Student: The target is a rhodanese-like domain-containing protein from Hyphomicrobiales, possibly just one domain of it.

Its sequence is: MRGQPIASRPAHLQHGRIAIPSITTISLDKLARLVDTPKCPFLIDVQTEEDFAADPRLIPGSVRRPWQAVADWAHEFSSRSAVVICQNGQKLSKGVAARLWHEGIPADFLEGGALAWAGASRGS

The starting design, an 80-residue minibinder, is: QSKEEKLRNYYLEILQNYLESVKPEQKELLSLIKKYMKKLKKAKSEEELKKLYIEFNQKVREIDERTGGSDLWFEIKPKQ

The predicted pose of the binder on its target:
């Protein structure tokens, strides 16, 4: 009877952590190459109302969703990976991406956010 | 909602954003957007939806090249 213990818990409970991949960025250049291809992930703009109102433009192929309500809309994007876009590509978009991963949706966030995209478009 | 319907709605939302963003003088682009919205509504599979969306993007790029448009960012006016 004294053999190897049988692990009855899910793997994530056995280690005390959820095994979620690190949340990563996607560069402007890579996203720009993807936006009109079949490989393009879902593009989700989660800019606050205030930030969007300051420059109410969307990256081509993106749709807006409220950052506060990820649990309500995440299911709309379950069939492929996503790129989360906020104003400057910092904690808001990373937090939304992490919540999408928790919902089972692979997600990156745009390096530099919508501001960086707008700057690159104007400078070309 | 099925995966097909979710994808149809996602693509239709994108094209609606385009429709609201393009200038009235861009008649060829407006016509293209409206044409592909109709095609997306009639599509019968996820594979057909993806094919239509890829075709749409290719045609938008062709128009941009002829007209000198290089900006991939569409302006969406705030609604009051």
């Amino acid at each position: 009877m004294r053999g190897q213990p049988i692990a009855s818990r899910p793997a994530h409970l056995q280690h005390g952590r959820i095994a979620i991949p690190s949340i990563t960025t996607i560069s402007l250049d890579k996203l720009a190459r993807l936006v009109d291809t079949p490989k393009c992930p879902f593009l989700i703009d989660v800019q606050t109302e205030e930030d969007f109102a300051a420059d109410p433009r969307l990256i081509p192929g993106s749709v807006r969703r409220p950052w506060q309500a990820v649990a309500d809309w995440a299911h709309e994007f379950s069939s492929r990976s996503a790129v989360v876009i906020c104003q400057n590509g910092q904690k808001l978009s990373k937090g939304v991406a992490a919540r999408l991963w928790h919902e089972g949706i692979p997600a990156d966030f745009l390096e530099g956010g919508a501001l960086a995209w707008a700057g690159a478009s104007r400078g070309s | 909602q099925s995966k097909e319907e979710k994808l149809r709605n996602y693509y239709l939302e994108i094209l609606q954003n385009y429709l609201e963003s393009v200038k009235p003088e861009q008649k060829e682009l407006l016509s293209l957007i409206k044409k592909y919205m109709k095609k997306l509504k009639k599509a019968k599979s996820e594979e057909e939806l993806k094919k239509l969306y890829i075709e749409f993007n290719q045609k938008v790029r062709e128009i941009d090249e002829r007209t000198g448009g290089s900006d991939l960012w569409f302006e969406i006016k705030p609604k009051q």

Where do they meet?

Tutor: The site centers on the target's Pro56 to Arg65 stretch, flanked by Asp36 to Leu43, His75 to Arg80 and the region around Trp117. All structures and effects here are computed by prediction, not measured. Each design is compared with the baseline, the best so far.

Student: What does changing the binder's Tyr10 to Glu, in helix 1, do?

Tutor: The modelled interaction gets much weaker. Tyr10 rests against target Phe42, Val63 and Phe77 and hydrogen-bonds to the backbone of Leu43 and Gly61. Glu yields no reliable placement of the binder, probably because a charge suits this hydrophobic patch poorly.

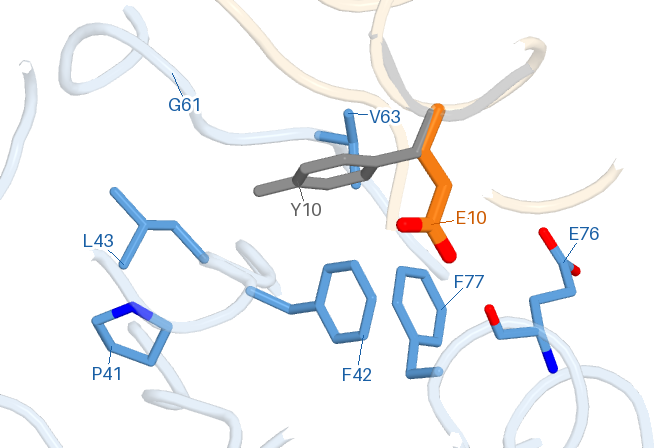
Tyr10 to Glu overlaid on the baseline pose near target Phe42, Val63 and Phe77, with the old side chain gray, the new orange and the target blue. In every panel, a dashed line is a polar contact in that particular model; a bond that most other predictions lack is treated as absent in the text.

Student: And Phe74 to Ile, in the binder's C-terminal loop?

Tutor: It is predicted to be beneficial and becomes the baseline. Phe only grazes target Arg57 and Leu58, whereas Ile packs against Pro60 and forms a backbone-to-backbone hydrogen bond with Leu58. The smaller, branched side chain may let the loop settle closer.

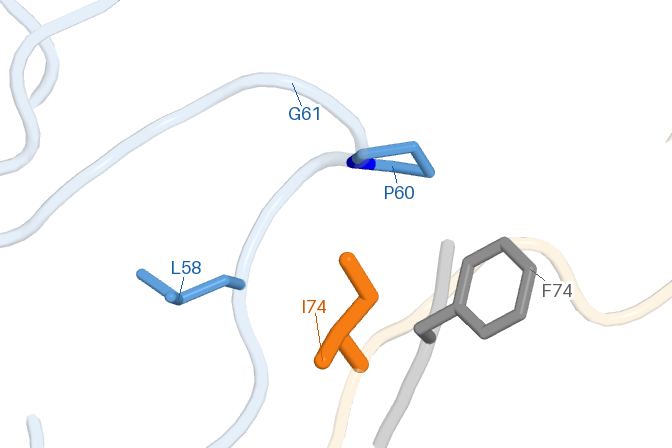
Phe74 to Ile beside target Leu58, Pro60 and Gly61.

Student: What about Lys3 to Arg with Ile14 to Gly, both in helix 1?

Tutor: That design is far less likely to bind, by the model. Lys3 meets target Ser79 and Ile14 covers Gly61, but the variant has no dependable pose. Gly removes packing and tends to destabilize helices, though the substitutions aren't separated here.

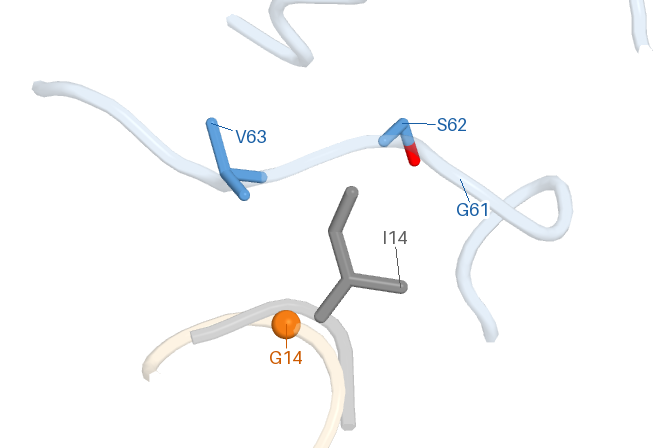
Ile14 to Gly overlaid on the baseline pose near target Gly61, Ser62 and Val63.

Student: Leu7 to Met in helix 1, plus Ile54 to Ala in helix 3?

Tutor: The pair underperforms in silico. Met packs against target Arg80, which Leu only brushes, and binder Lys50 no longer sits near that like charge. But Ala keeps only Pro38 of Ile54's contacts with target Thr37 and Pro38, a loss that may outweigh those gains.

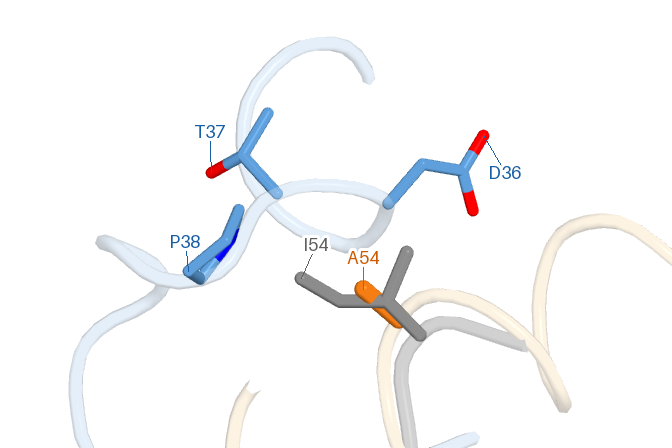
Ile54 to Ala beside target Asp36, Thr37 and Pro38.

Student: How does Asn17 to Asp, in helix 1, fare?

Tutor: It is computed to be strongly unfavorable. Asn17 lies against target Leu58, and with Asp no convincing complex emerges. Their shapes are similar, so the likely trouble is the charge, or losing the amide's hydrogen-bond donor.

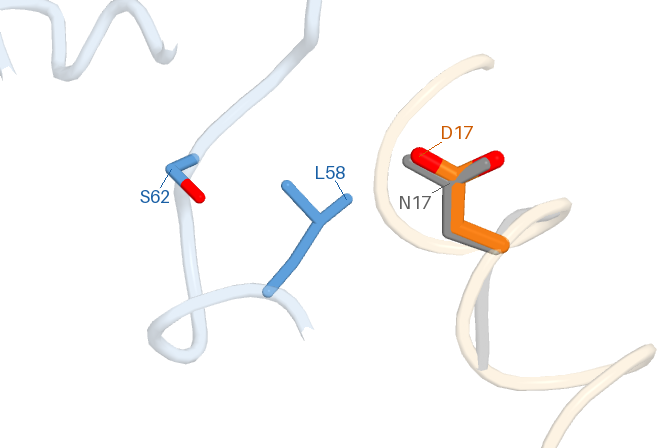
Asn17 to Asp overlaid on the baseline pose near target Leu58 and Ser62.

Student: Suppose Ile54 goes to Glu and the loop's Leu72 to Tyr.

Tutor: That is predicted to be highly deleterious, and the pose becomes uncertain. Glu brings charge to where Ile meets target Thr37 and Pro38, while Tyr adds bulk where Leu skims Leu58 and Pro60. Either could be responsible.

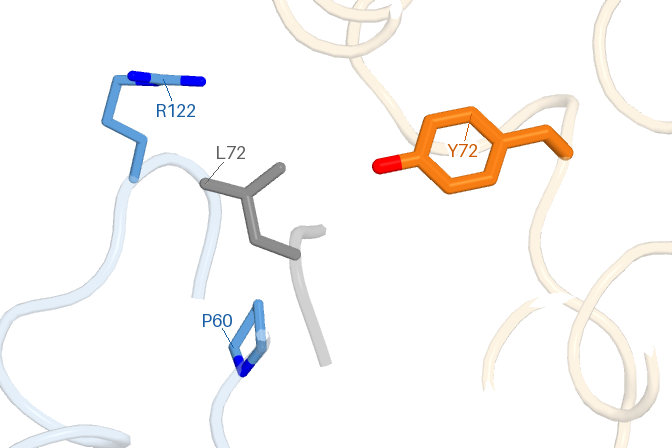
Leu72 to Tyr overlaid on the baseline pose near target Pro60 and Arg122.

Student: And Lys3 to Ser with Asp64 to Arg, in helix 3?

Tutor: This design outperforms the baseline in silico, and both substitutions are kept. Ser3 contacts target Ser79 less than Lys does, and position 64 has no stable contact either way, so local contacts don't explain it. Elsewhere, binder Leu72 gains a backbone hydrogen bond to target Trp117 and packing against Ser121.

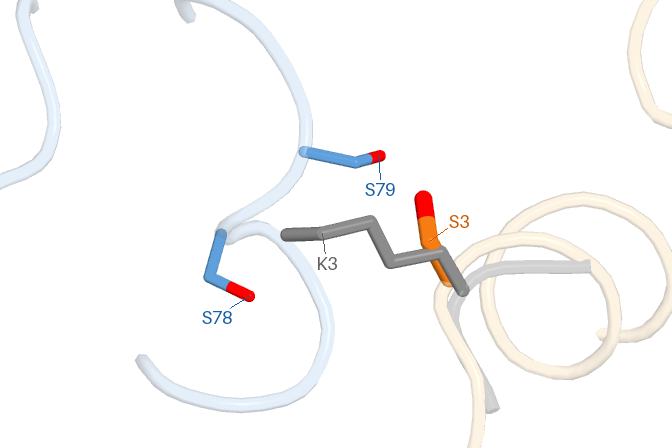
Lys3 to Ser beside target Ser78 and Ser79.

Student: What happens with Arg61 to Gln, also in helix 3?

Tutor: The modelled interaction weakens sharply. Arg61 forms a salt bridge with target Asp36, while neutral Gln finds no lasting partner. The binder shifts, its Leu72 loses those new contacts, and its Lys6 leaves target Glu76, suggesting the bridge helps position it.

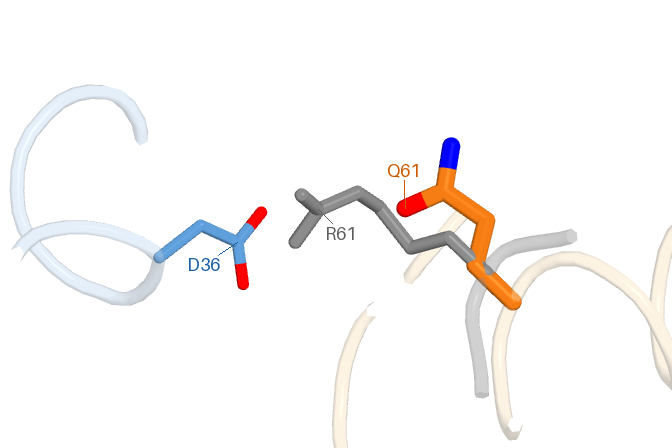
Arg61 to Gln near target Asp36.

Student: Tyr10 to Trp together with Arg61 to Leu?

Tutor: Binding becomes much less likely, by the model, which cannot place this design with confidence. Trp is aromatic but larger and lacks Tyr's hydroxyl, and Leu cannot pair with target Asp36. Their separate effects are unknown.

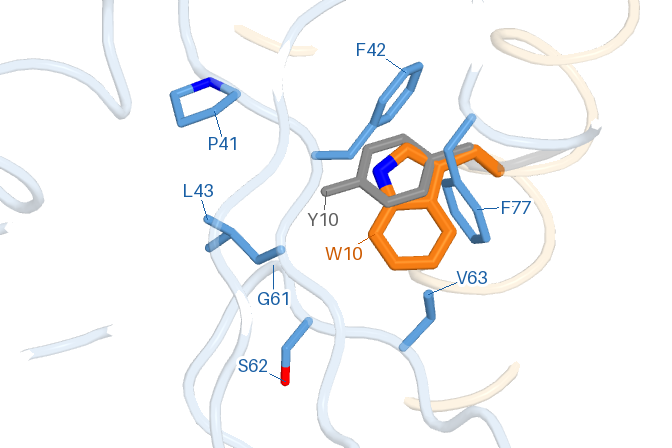
Tyr10 to Trp overlaid on the baseline pose near target Phe42, Leu43, Gly61 and Phe77.

Student: What about Ile14 to Ser with the loop's Ile76 to Met?

Tutor: The combination is computed to be very unfavorable. Ser still touches target Gly61, and binder Asn17 gains a hydrogen bond to the Ser62 backbone. However, Met keeps only target Leu58, losing Ile76's packing on Phe52 and its backbone pairing with Pro56. A looser loop and less bulk at 14 may both contribute.

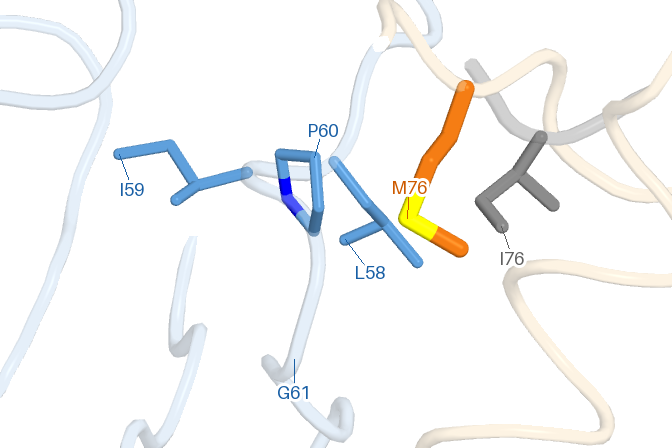
Ile76 to Met near target Leu58, Ile59 and Pro60, with the old binder overlaid on the new pose.

Student: And Tyr10 to Gln?

Tutor: It underperforms by a wide margin in silico. Gln still meets target Phe42 and Phe77, but gives up Val63 and bonds to the backbone of Glu76 instead of Leu43 and Gly61. Binder Ile14 picks up Val63, while Lys6 loses its hydrogen bond to target Ser78. With Glu, this suggests that the ring and hydroxyl matter beyond avoiding charge.

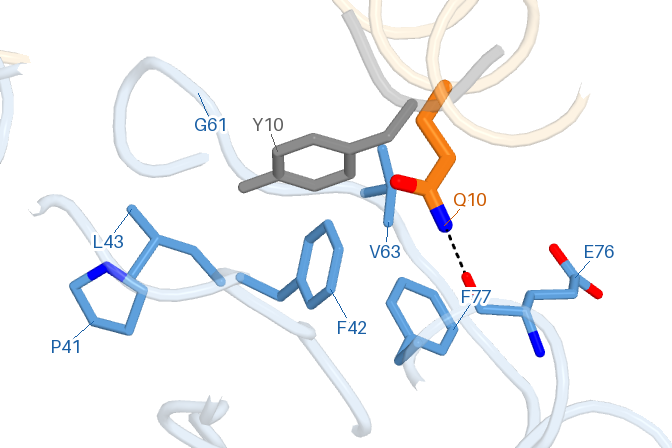
Tyr10 to Gln among target Phe42, Leu43, Gly61, Glu76 and Phe77.

Student: How about Lys50 to Leu in helix 3 and Trp73 to Met in the loop?

Tutor: The modelled interaction gets stronger, making this the baseline. Leu keeps the contact with target Pro38 and removes a positive charge near Arg80. Met retains target Arg57, Leu58, Ile59 and Ala118, though not Ala114 or Trp117. Binder Ile74 now packs against target Leu58, and Asn17 bonds to the Ser62 backbone. Less repulsion and a better-seated loop are both plausible causes.

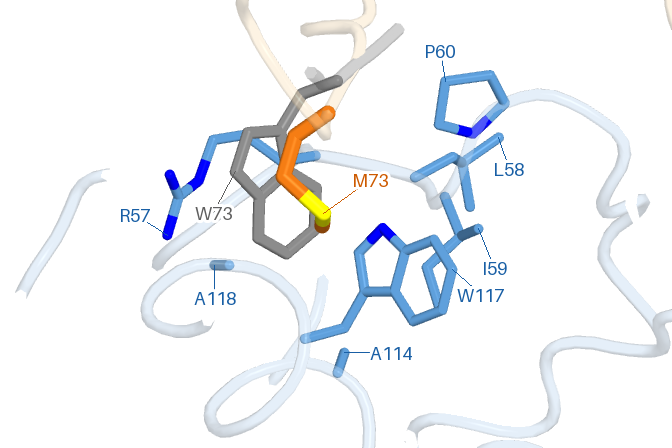
Trp73 to Met among target Arg57, Leu58, Ile59, Trp117 and Ala118.

Student: Leu72 to Asn with Ile74 to Gln?

Tutor: The predicted effect is severely deleterious, leaving no trustworthy pose. In the baseline, Leu72 engages target Trp117 and Ser121, and Ile74 covers Leu58 and Pro60. Polar amides presumably replace that packing poorly.

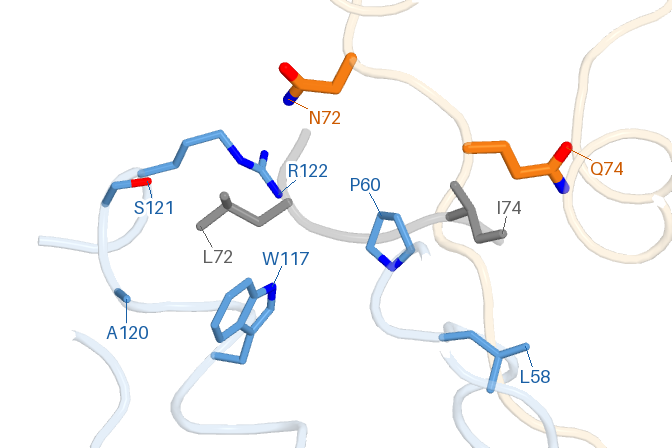
Leu72 to Asn and Ile74 to Gln overlaid on the baseline pose near target Leu58, Pro60, Trp117 and Ser121.

Student: What does Ile74 to Glu do alone?

Tutor: It is far less likely to bind, by the model, and again the placement is unresolved. Glu could in principle keep the backbone bond to target Leu58, so the problem is probably a carboxylate against nonpolar Leu58 and Pro60.

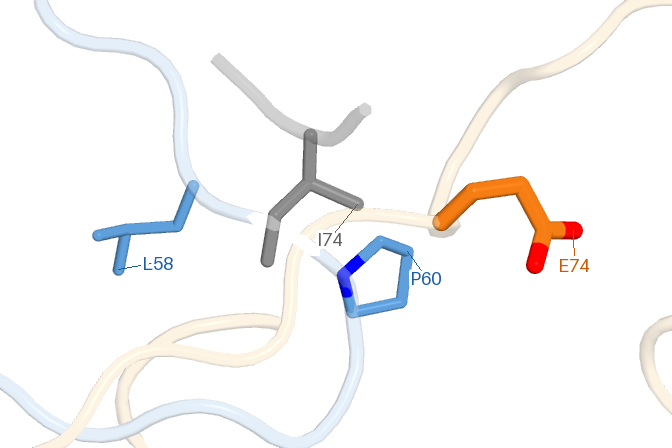
Ile74 to Glu overlaid on the baseline pose near target Leu58 and Pro60.

Student: And Ile14 to His?

Tutor: That is computed to be strongly unfavorable. His keeps Ile's contact with target Gly61, adds Pro60 and hydrogen-bonds to the Gly61 backbone, so the contacts don't account for the result. A compact nonpolar side chain may simply fit better, consistent with the designs carrying Gly or Ser.

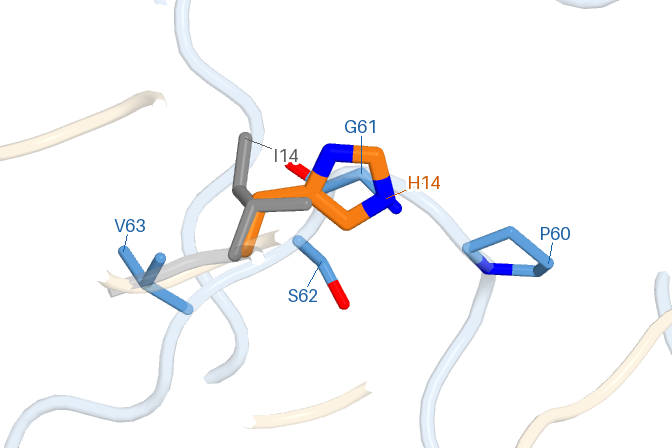
Ile14 to His beside target Pro60, Gly61 and Val63.

Student: What about Arg61 to Thr?

Tutor: The modelled interaction gets weaker. The salt bridge to target Asp36 disappears, and binder Ile74 slips off target Pro60. Like Gln and Leu, Thr lacks the positive charge this position seems to need.

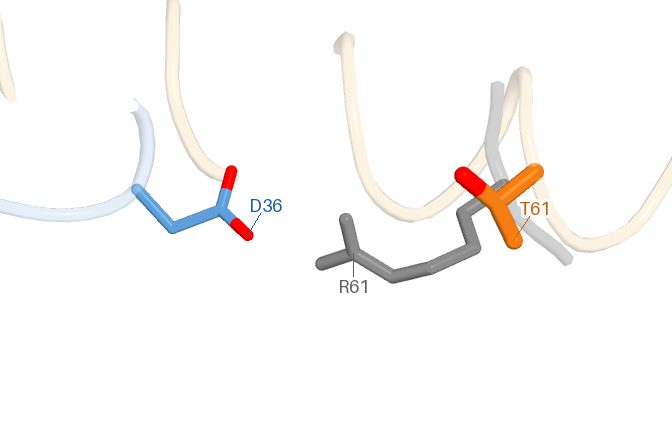
Arg61 to Thr near target Asp36.

Student: And Leu72 to Val with Ile76 to Met?

Tutor: This design greatly underperforms in silico. Val loses target Trp117 and Ser121, and Met trades Phe52, Pro56 and Leu58 for Pro60. The binder moves: Leu7 gains target Arg80, but Met73 leaves target Leu58 and Ile59, and Asn17 loses its bond to Ser62. Hydrophobicity alone apparently cannot seat this loop.

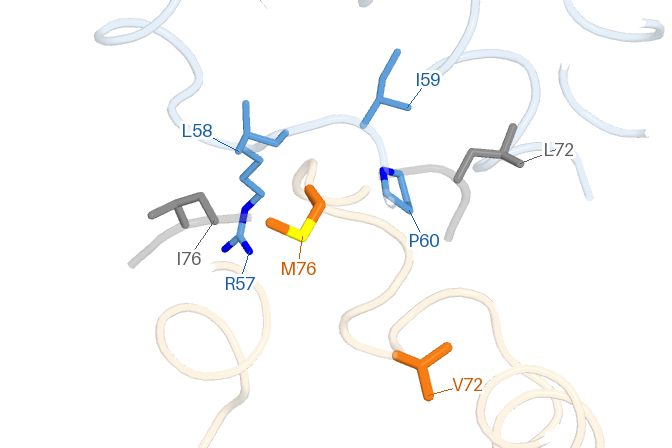
Ile76 to Met and Leu72 to Val near target Arg57, Leu58 and Pro60, with the old binder overlaid on the new pose.

Student: Which design is best overall?

Tutor: The one combining Lys3 to Ser, Lys50 to Leu, Asp64 to Arg, Trp73 to Met and Phe74 to Ile. It far outperforms the starting design in silico, with a confidently predicted interface.

Its sequence is: QSSEEKLRNYYLEILQNYLESVKPEQKELLSLIKKYMKKLKKAKSEEELLKLYIEFNQKVREIRERTGGSDLMIEIKPKQ

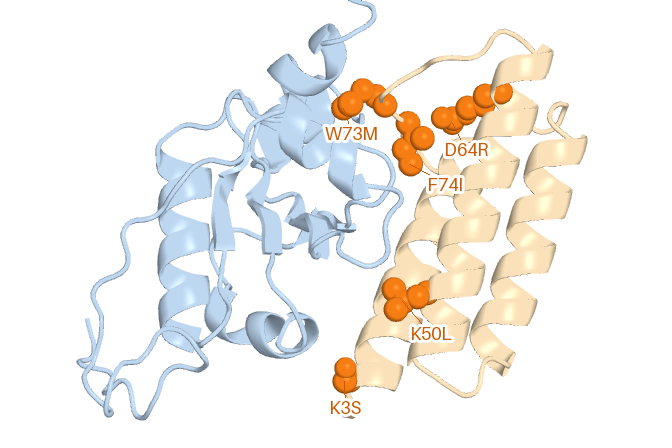
The whole final complex, with the target pale blue, the binder pale orange and side chains that differ from the start as orange spheres.

Student: So what does this target want from a binder?

Tutor: In helix 1, the predictions favor Tyr10 against target Phe42, Val63 and Phe77, Ile14 over Gly61, and neutral Asn17 beside Leu58. In helix 3, they favor Arg61 paired with target Asp36 and, less certainly, nonpolar side chains at 50 and 54 against Pro38. The loop does best with Leu72, Met73, Ile74 and Ile76, combining hydrophobic packing with backbone bonds to target Pro56, Leu58 and Trp117, though only position 74 is varied alone.

They disfavor acids at binder positions 10, 17 and 74, Gln at 10, His at 14, and losing the charge at 61. Positive charge near target Arg80 and Met at binder position 76 may also be worth avoiding, though that evidence comes from paired substitutions.